Scientist: The target is the bacterial toxin HigB-1: MALEFKDKWLEQFYEDDKRHRLIPSSIENALFRKLEILDAAQAESDLRIPPGNRFEHLEGNLKGWCSIRVNKQYRLIFQWVDGVALNTYLDPHKY

The starting nanobody, numbered sequentially, is: EVQLVESGGGVVQPGGSLRLSCVASRITFNKYPHAWYRQTPGNQRDWLATIYRRDLTDYADSVKGRFTVSRDNAKNTVYLQMNSLRPEDTALYYCRDFANDYWGQGTLVTVSS

Predicted complex (target, then binder):
Amino acid sequence: MALEFKDKWLEQFYEDDKRHRLIPSSIENALFRKLEILDAAQAESDLRIPPGNRFEHLEGNLKGWCSIRVNKQYRLIFQWVDGVALNTYLDPHKY
Amino acid sequence: EVQLVESGGGVVQPGGSLRLSCVASRITFNKYPHAWYRQTPGNQRDWLATIYRRDLTDYADSVKGRFTVSRDNAKNTVYLQMNSLRPEDTALYYCRDFANDYWGQGTLVTVSS
Repeated sequence: MALEFKDKWLEQFYEDDKRHRLIPSSIENALFRKLEILDAAQAESDLRIPPGNRFEHLEGNLKGWCSIRVNKQYRLIFQWVDGVALNTYLDPHKY
Repeated sequence: EVQLVESGGGVVQPGGSLRLSCVASRITFNKYPHAWYRQTPGNQRDWLATIYRRDLTDYADSVKGRFTVSRDNAKNTVYLQMNSLRPEDTALYYCRDFANDYWGQGTLVTVSS
């Protein structure tokens, strides 16, 4: 599997099309697109497209983690190891 | 084995329209996103549009409202409809399948009066 999840409910959203109270309905299409990018990507350069992903390696307490934006309030946080997004979770974050 | 073949390029006047086609392998077509890029000489490829599963789409600001990506699953084909073309849209246009790191040879679009 090219994409691994921290939370079972996020996996169920992506794989089984199951809604969850922590996923606002307004972000579901954007979230699915971003998860599909993480699942399909083969290199870090793939994570930079579209540019709105704002792909970055995080600093401080999250050093060793990466992020891409879902929208103004949410991002996906993950570890990128050998072409696989690991421990992926949805983070409410104001930009 | 996995091939991406672009077509539909040509010469068109400013304000005109073209539709590009990208024929993809049947095996990967519905499984991965497909994207359109363009390139001018001496520059890197610029991302334009992506079509995802469930026909979700995303566009670069420079083409939003003028270009539309779509697909026909029966033909394993992704399209780029380009309207209101401008001279700065002149480029070699490529499609890409995220399942493989392959690029087609591209199809040339020239917008000139």

Colleague: All the structures and substitution effects here are computational predictions, not measurements.

Scientist: What does F98D do in the nanobody's CDR3?

Colleague: Computed binding goes down sharply. F98 makes a backbone hydrogen bond to target Q42, whereas aspartate only grazes target A40 and Q42. Although binder A99 gains contact with A40, a charge probably sits poorly beside that nonpolar methyl group.

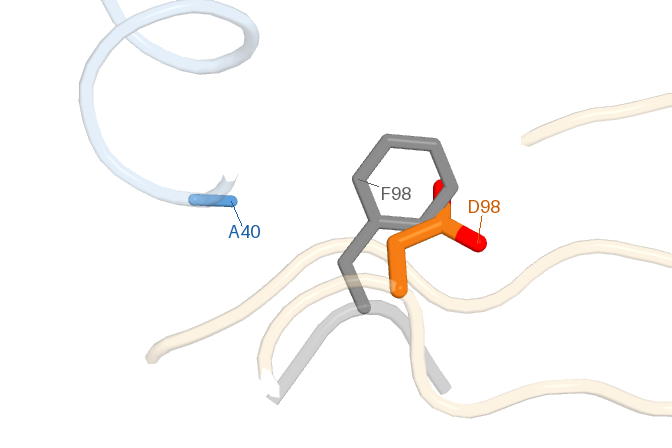
F98D beside target A40, with the old side chain gray, the new one orange and target residues blue. These views use one predicted model apiece and draw its polar contacts as dashes; the text follows the consensus of the predictions, so the two can differ.

Scientist: And T57Q, in CDR2?

Colleague: Computed binding holds about level. Both side chains merely brush target R33, so there seems little to gain or lose. The starting sequence remains the working design.

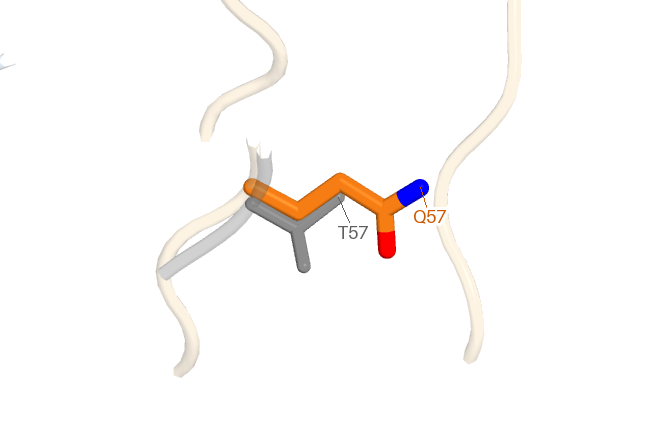
T57Q, with no target residue near enough to draw.

Scientist: What about its neighbor, with L56W?

Colleague: There is little change in computed binding, and leucine stays. It rests against target N29, F32 and R33, while tryptophan keeps only R33. Binder W47 also loses target P51, and binder Y52 loses R33. The contacts don't explain why these losses are tolerated.

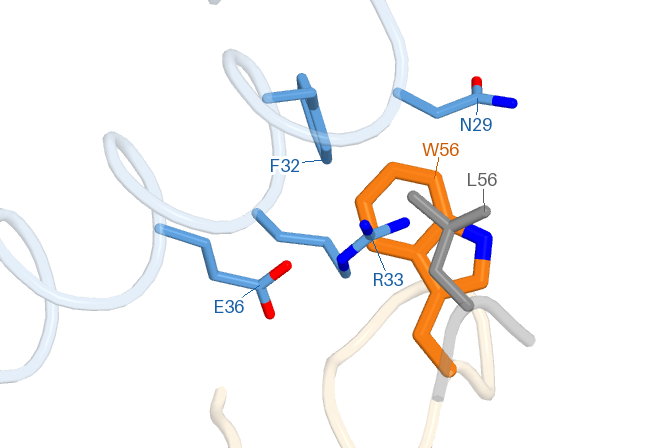
L56W with target N29, F32, R33 and E36.

Scientist: How does L56F compare?

Colleague: Computed binding goes down. Phenylalanine keeps target N29 and R33 but misses F32, and binder P33 comes away from target E36. The flat ring may fit less well than branched leucine, though bulk alone can't be the reason, given tryptophan's result.

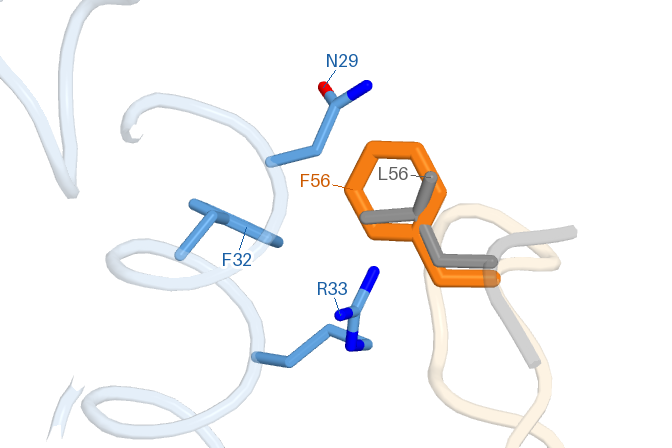
L56F with target N29, F32 and R33.

Scientist: Back in CDR3, what happens with F98I?

Colleague: Computed binding goes up, and this candidate becomes the working design. The backbone hydrogen bond to target Q42 goes, but I98 and binder A99 both settle against target A40. A branched hydrocarbon seems well suited to covering that small nonpolar spot.

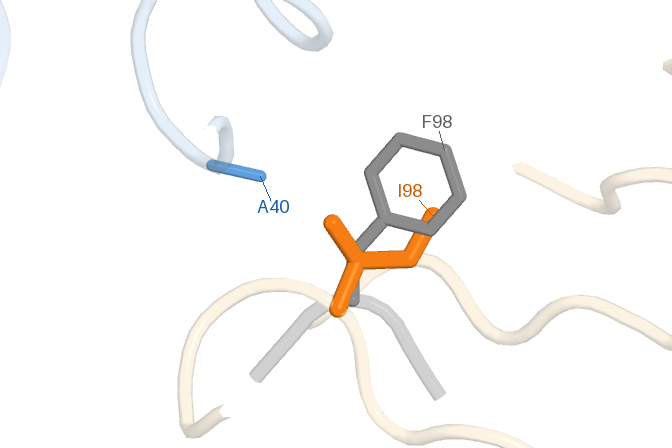
F98I with target A40.

Scientist: Suppose we combine N30S in CDR1 with I98F and A99S.

Colleague: That sends computed binding down. Position 30 has no stable contact either way. F98 touches target A40 and bonds to Q42 through the backbone, while serine at 99 keeps its Q42 bond but loses A40. Giving up isoleucine may be the cost, but the three substitutions aren't separated.

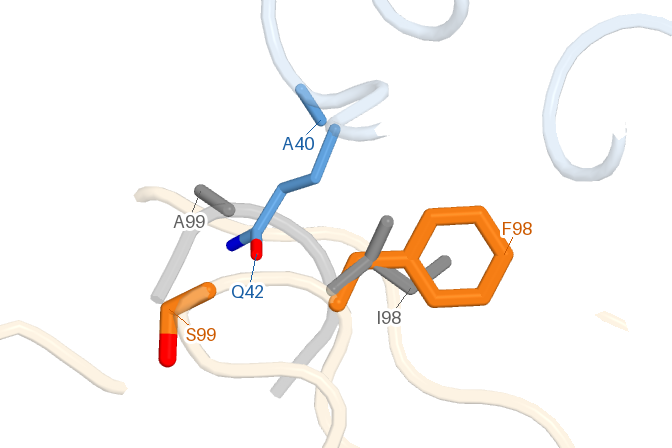
I98F and A99S with target A40 and Q42.

Scientist: What about K31G in CDR1 together with L56K?

Colleague: Computed binding goes far down, and the nanobody can't be placed reliably. K31 only skims target E36 beforehand, while L56 lies against target N29, F32 and R33. Lysine might be repelled by that arginine, though glycine could also loosen CDR1.

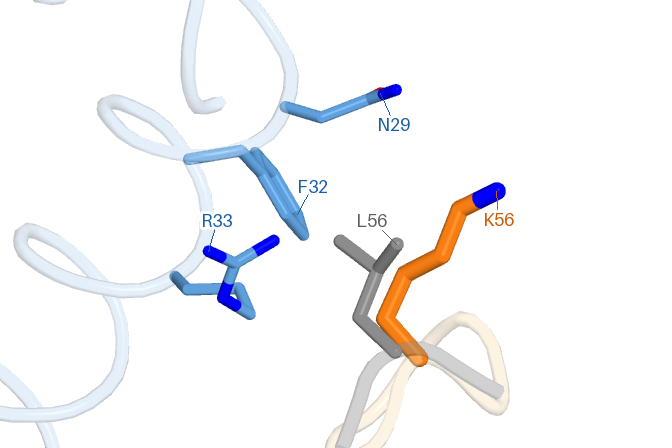
L56K with target N29, F32 and R33.

Scientist: And A99S with D101N, both in CDR3?

Colleague: Up goes computed binding, so both enter the working design. Serine keeps the backbone hydrogen bond to target Q42 and gives up A40, while position 101 touches Q42 before and after. These contacts don't account for the gain. Removing a negative charge near an acidic stretch of the target might help.

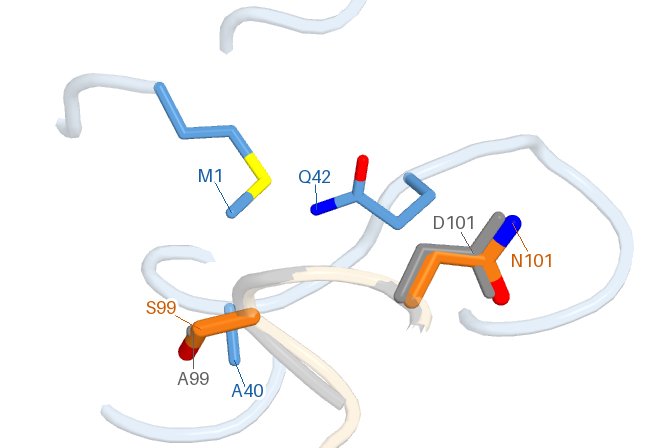
A99S and D101N with target M1, A40 and Q42.

Scientist: From there, what do I98T and N101Y do?

Colleague: They bring computed binding down steeply. Tyrosine adds hydrogen bonds to the backbone of target Q42 and A43 and reaches D46, and binder Y32 gains target A40. However, the more polar threonine loses A40, and binder D58 loses both target P50 and its salt bridge to target R33. New contacts evidently need not compensate for lost ones.

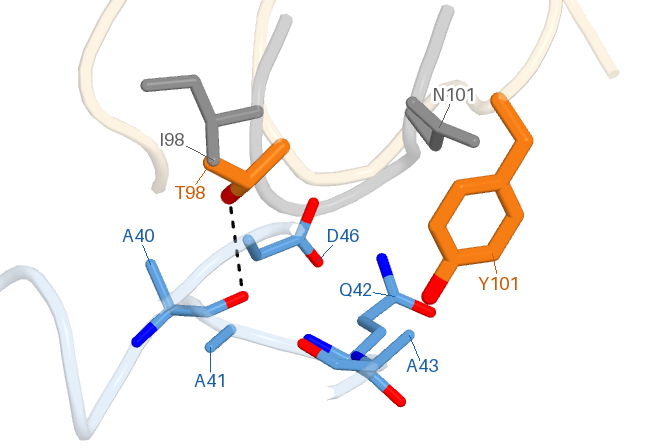
N101Y and I98T with target A40, Q42, A43 and D46, the old binder overlaid on the new pose.

Scientist: How about I98V with S99L?

Colleague: Computed binding goes down for this pair. Valine still meets target A40 but lacks the backbone bond to Q42 that I98 makes in the working design. Leucine keeps position 99's bond to Q42 and adds A40. The shorter valine may fill the space less well, but either substitution could be responsible.

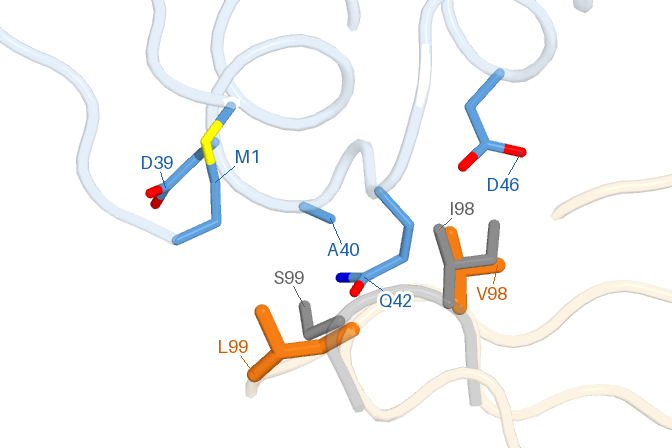
I98V and S99L with target D39, A40 and Q42.

Scientist: What comes of K31L, R54K and S99R, one in each CDR?

Colleague: With these, computed binding goes up, and all three are carried forward. R99 retains serine's backbone bond to target Q42, lies against A40, and forms both a salt bridge with D39 and a hydrogen bond to its backbone. Position 31 has no lasting contact either way, and K54 preserves arginine's salt bridge to target D17 and contact with F32. Binder I98 and N101 lose Q42. Arginine's long reach to an acidic partner is the likeliest benefit, though it isn't tested alone.

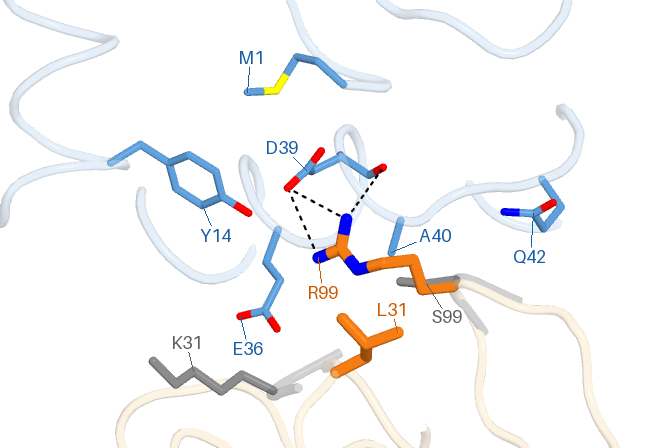
S99R and K31L with target E36, D39, A40 and Q42.

Scientist: Take Y52S and L56V in CDR2, plus I98L.

Colleague: Computed binding goes down heavily, leaving no trustworthy pose. In the working design, Y52 covers target R33, E36 and I37, L56 covers N29, F32 and R33, and I98 covers A40. Shrinking two of these side chains and reshaping the third plausibly removes too much close packing.

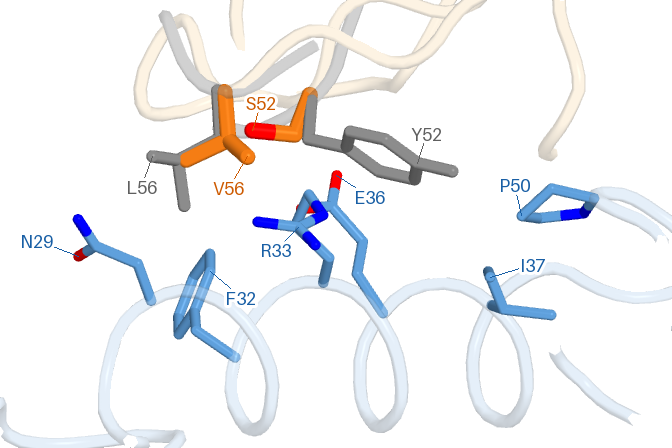
Y52S and L56V overlaid on the earlier pose, with target N29, F32, R33, E36 and I37.

Scientist: And Y52E, L56Q and T57G?

Colleague: Again computed binding goes far down, with the placement uncertain. Position 57 has little contact to lose, but polar groups replace the ring and hydrocarbon lying on the target helix around R33. Glutamate at 52 might also be repelled by target E36.

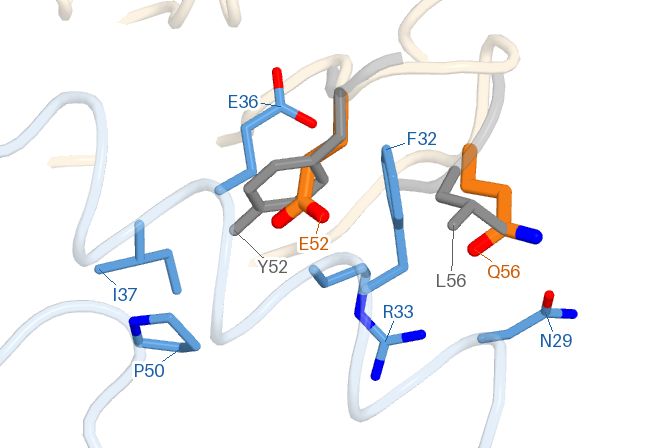
Y52E and L56Q overlaid on the earlier pose, with target N29, F32, R33, E36 and I37.

Scientist: What does L56E do alongside R96Y in CDR3?

Colleague: The pair takes computed binding down a long way. Glutamate gains a salt bridge to target R33 and keeps N29, but loses F32. Tyrosine turns R96's salt bridge with target D46 into a hydrogen bond, and binder P33 and R53 stop packing against target E36. Both the nonpolar contact and the original charge pair may matter.

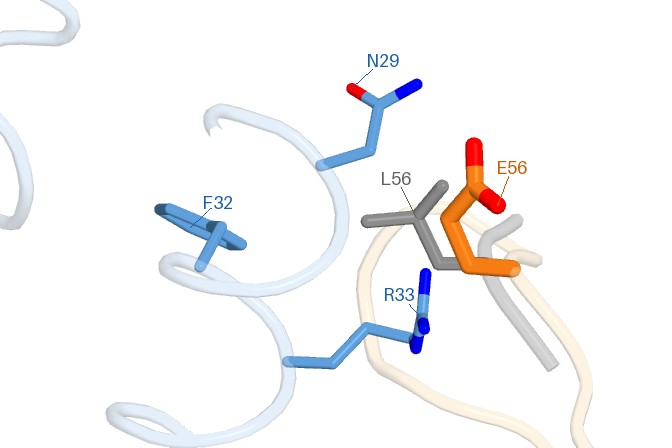
L56E with target N29, F32 and R33.

Scientist: What about Y32G in CDR1, with Y52T and L56A?

Colleague: Computed binding goes down sharply. Binder position 32 goes from grazing target E36 and A40 to grazing E36 alone. Threonine hydrogen-bonds to E36 and keeps R33 but misses I37, alanine retains only R33, and binder R53 loses target F32. The smaller side chains apparently leave the helix's nonpolar residues uncovered.

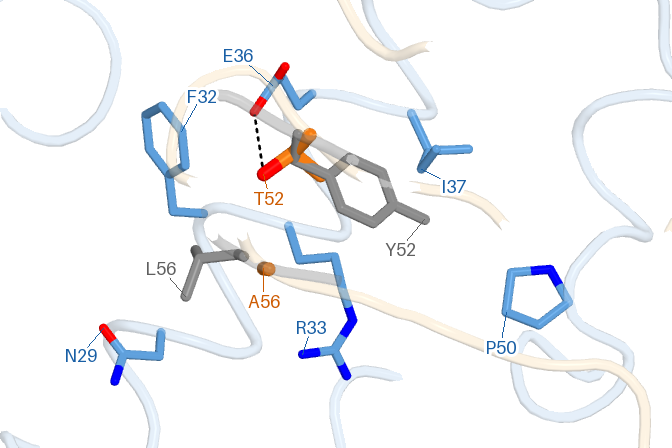
Y52T and L56A with target N29, F32, R33, E36 and I37.

Scientist: And Y52Q with R99Y?

Colleague: Here computed binding goes down so far that no dependable complex emerges. The candidate removes both the ring against target R33, E36 and I37 and the charge paired with target D39. Either loss could be decisive.

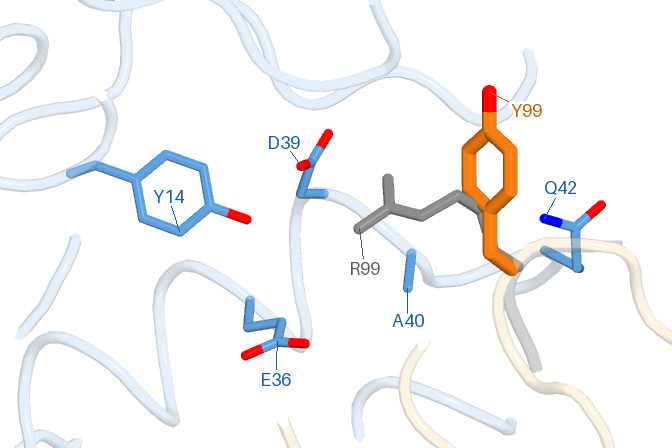
R99Y overlaid on the earlier pose, with target E36, D39, A40 and Q42.

Scientist: What does Y32L do alone?

Colleague: It moves computed binding down. The binder's tyrosine lightly touches target E36 and A40, and leucine only E36. Such faint contacts explain little, so perhaps the ring supports the binder's own loops.

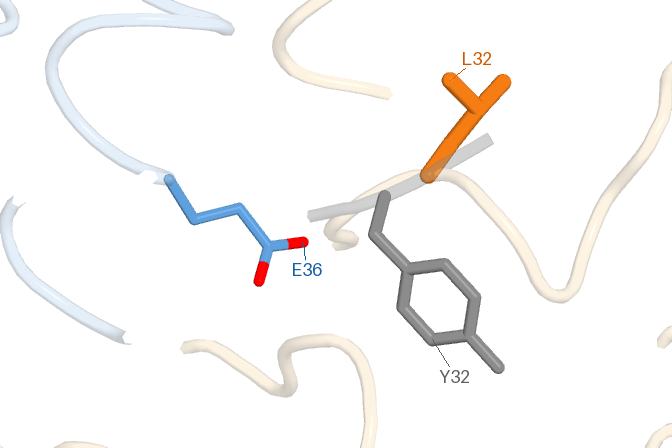
Y32L with target E36.

Scientist: How do R53G and T57E fare in CDR2?

Colleague: Computed binding is essentially unchanged, so the working design stays. Glycine loses arginine's packing on target F32 and E36 but keeps the backbone bond to E36, and position 57 still just brushes target R33. Binder D58 loses target P50, while binder R99 gains a salt bridge to E36 and N101 regains target Q42. Those gains may offset the missing side chain.

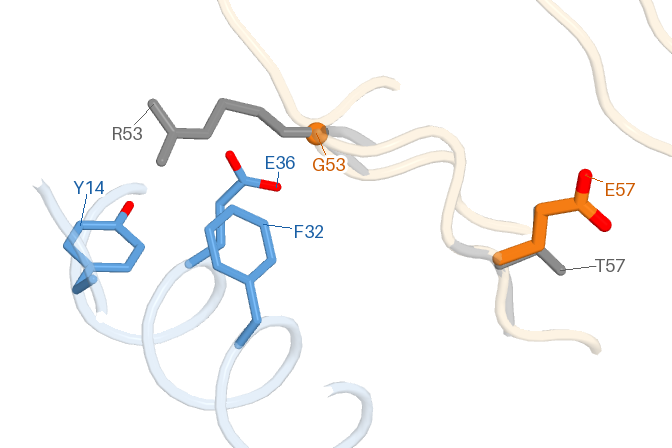
R53G and T57E with target Y14, F32 and E36.

Scientist: And Y52L by itself?

Colleague: Computed binding goes down by a wide margin. Leucine keeps target R33 and E36 but misses I37, and binder D58 loses target P50. A new salt bridge from binder R53 to E36 doesn't rescue it. This single substitution suggests that position 52 needs tyrosine's reach or ring shape, beyond simple hydrophobicity.

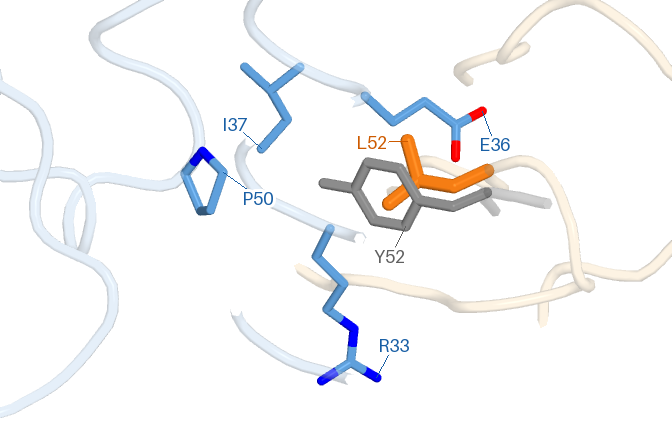
Y52L with target R33, E36, I37 and P50.

Scientist: Which design comes out best overall?

Colleague: The one carrying K31L, R54K, F98I, A99R and D101N. Its computed binding is far above the start, and its interface is predicted with confidence.

Its sequence is: EVQLVESGGGVVQPGGSLRLSCVASRITFNLYPHAWYRQTPGNQRDWLATIYRKDLTDYADSVKGRFTVSRDNAKNTVYLQMNSLRPEDTALYYCRDIRNNYWGQGTLVTVSS

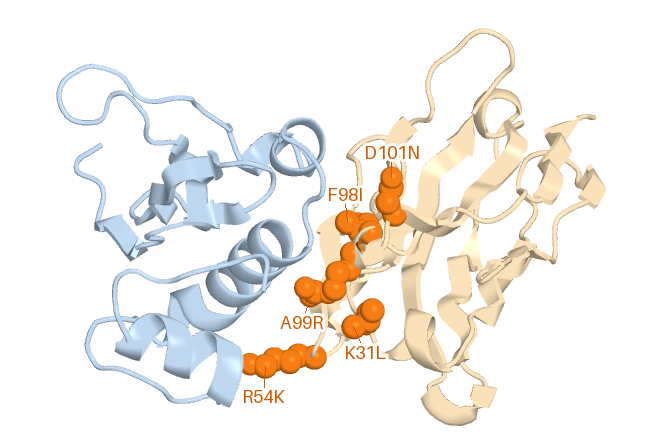
The final complex, with the target pale blue, the binder pale orange and side chains that differ from the start as orange spheres.

Scientist: So what does this target want from a binder?

Colleague: The predictions favor close packing along the target helix from N29 to A40, with tyrosine at binder position 52, leucine at 56 and isoleucine at 98. Binder P33 also lies on that helix, and framework W47 rests on target I49, P50 and P51, though neither is varied.

Around that core, they favor complementary charges: binder K54 with target D17, R96 with D46, R99 with D39, and D58 with R33. These pairings are read from the structures rather than tested singly. Binder Y32 is worth keeping, while 57 and perhaps 53 have room for change.

The predictions argue against replacing Y52 or putting aspartate at 98, and combinations with small or polar residues at 56 all fare poorly. An extra hydrogen bond or salt bridge seems a poor trade for losing that packing.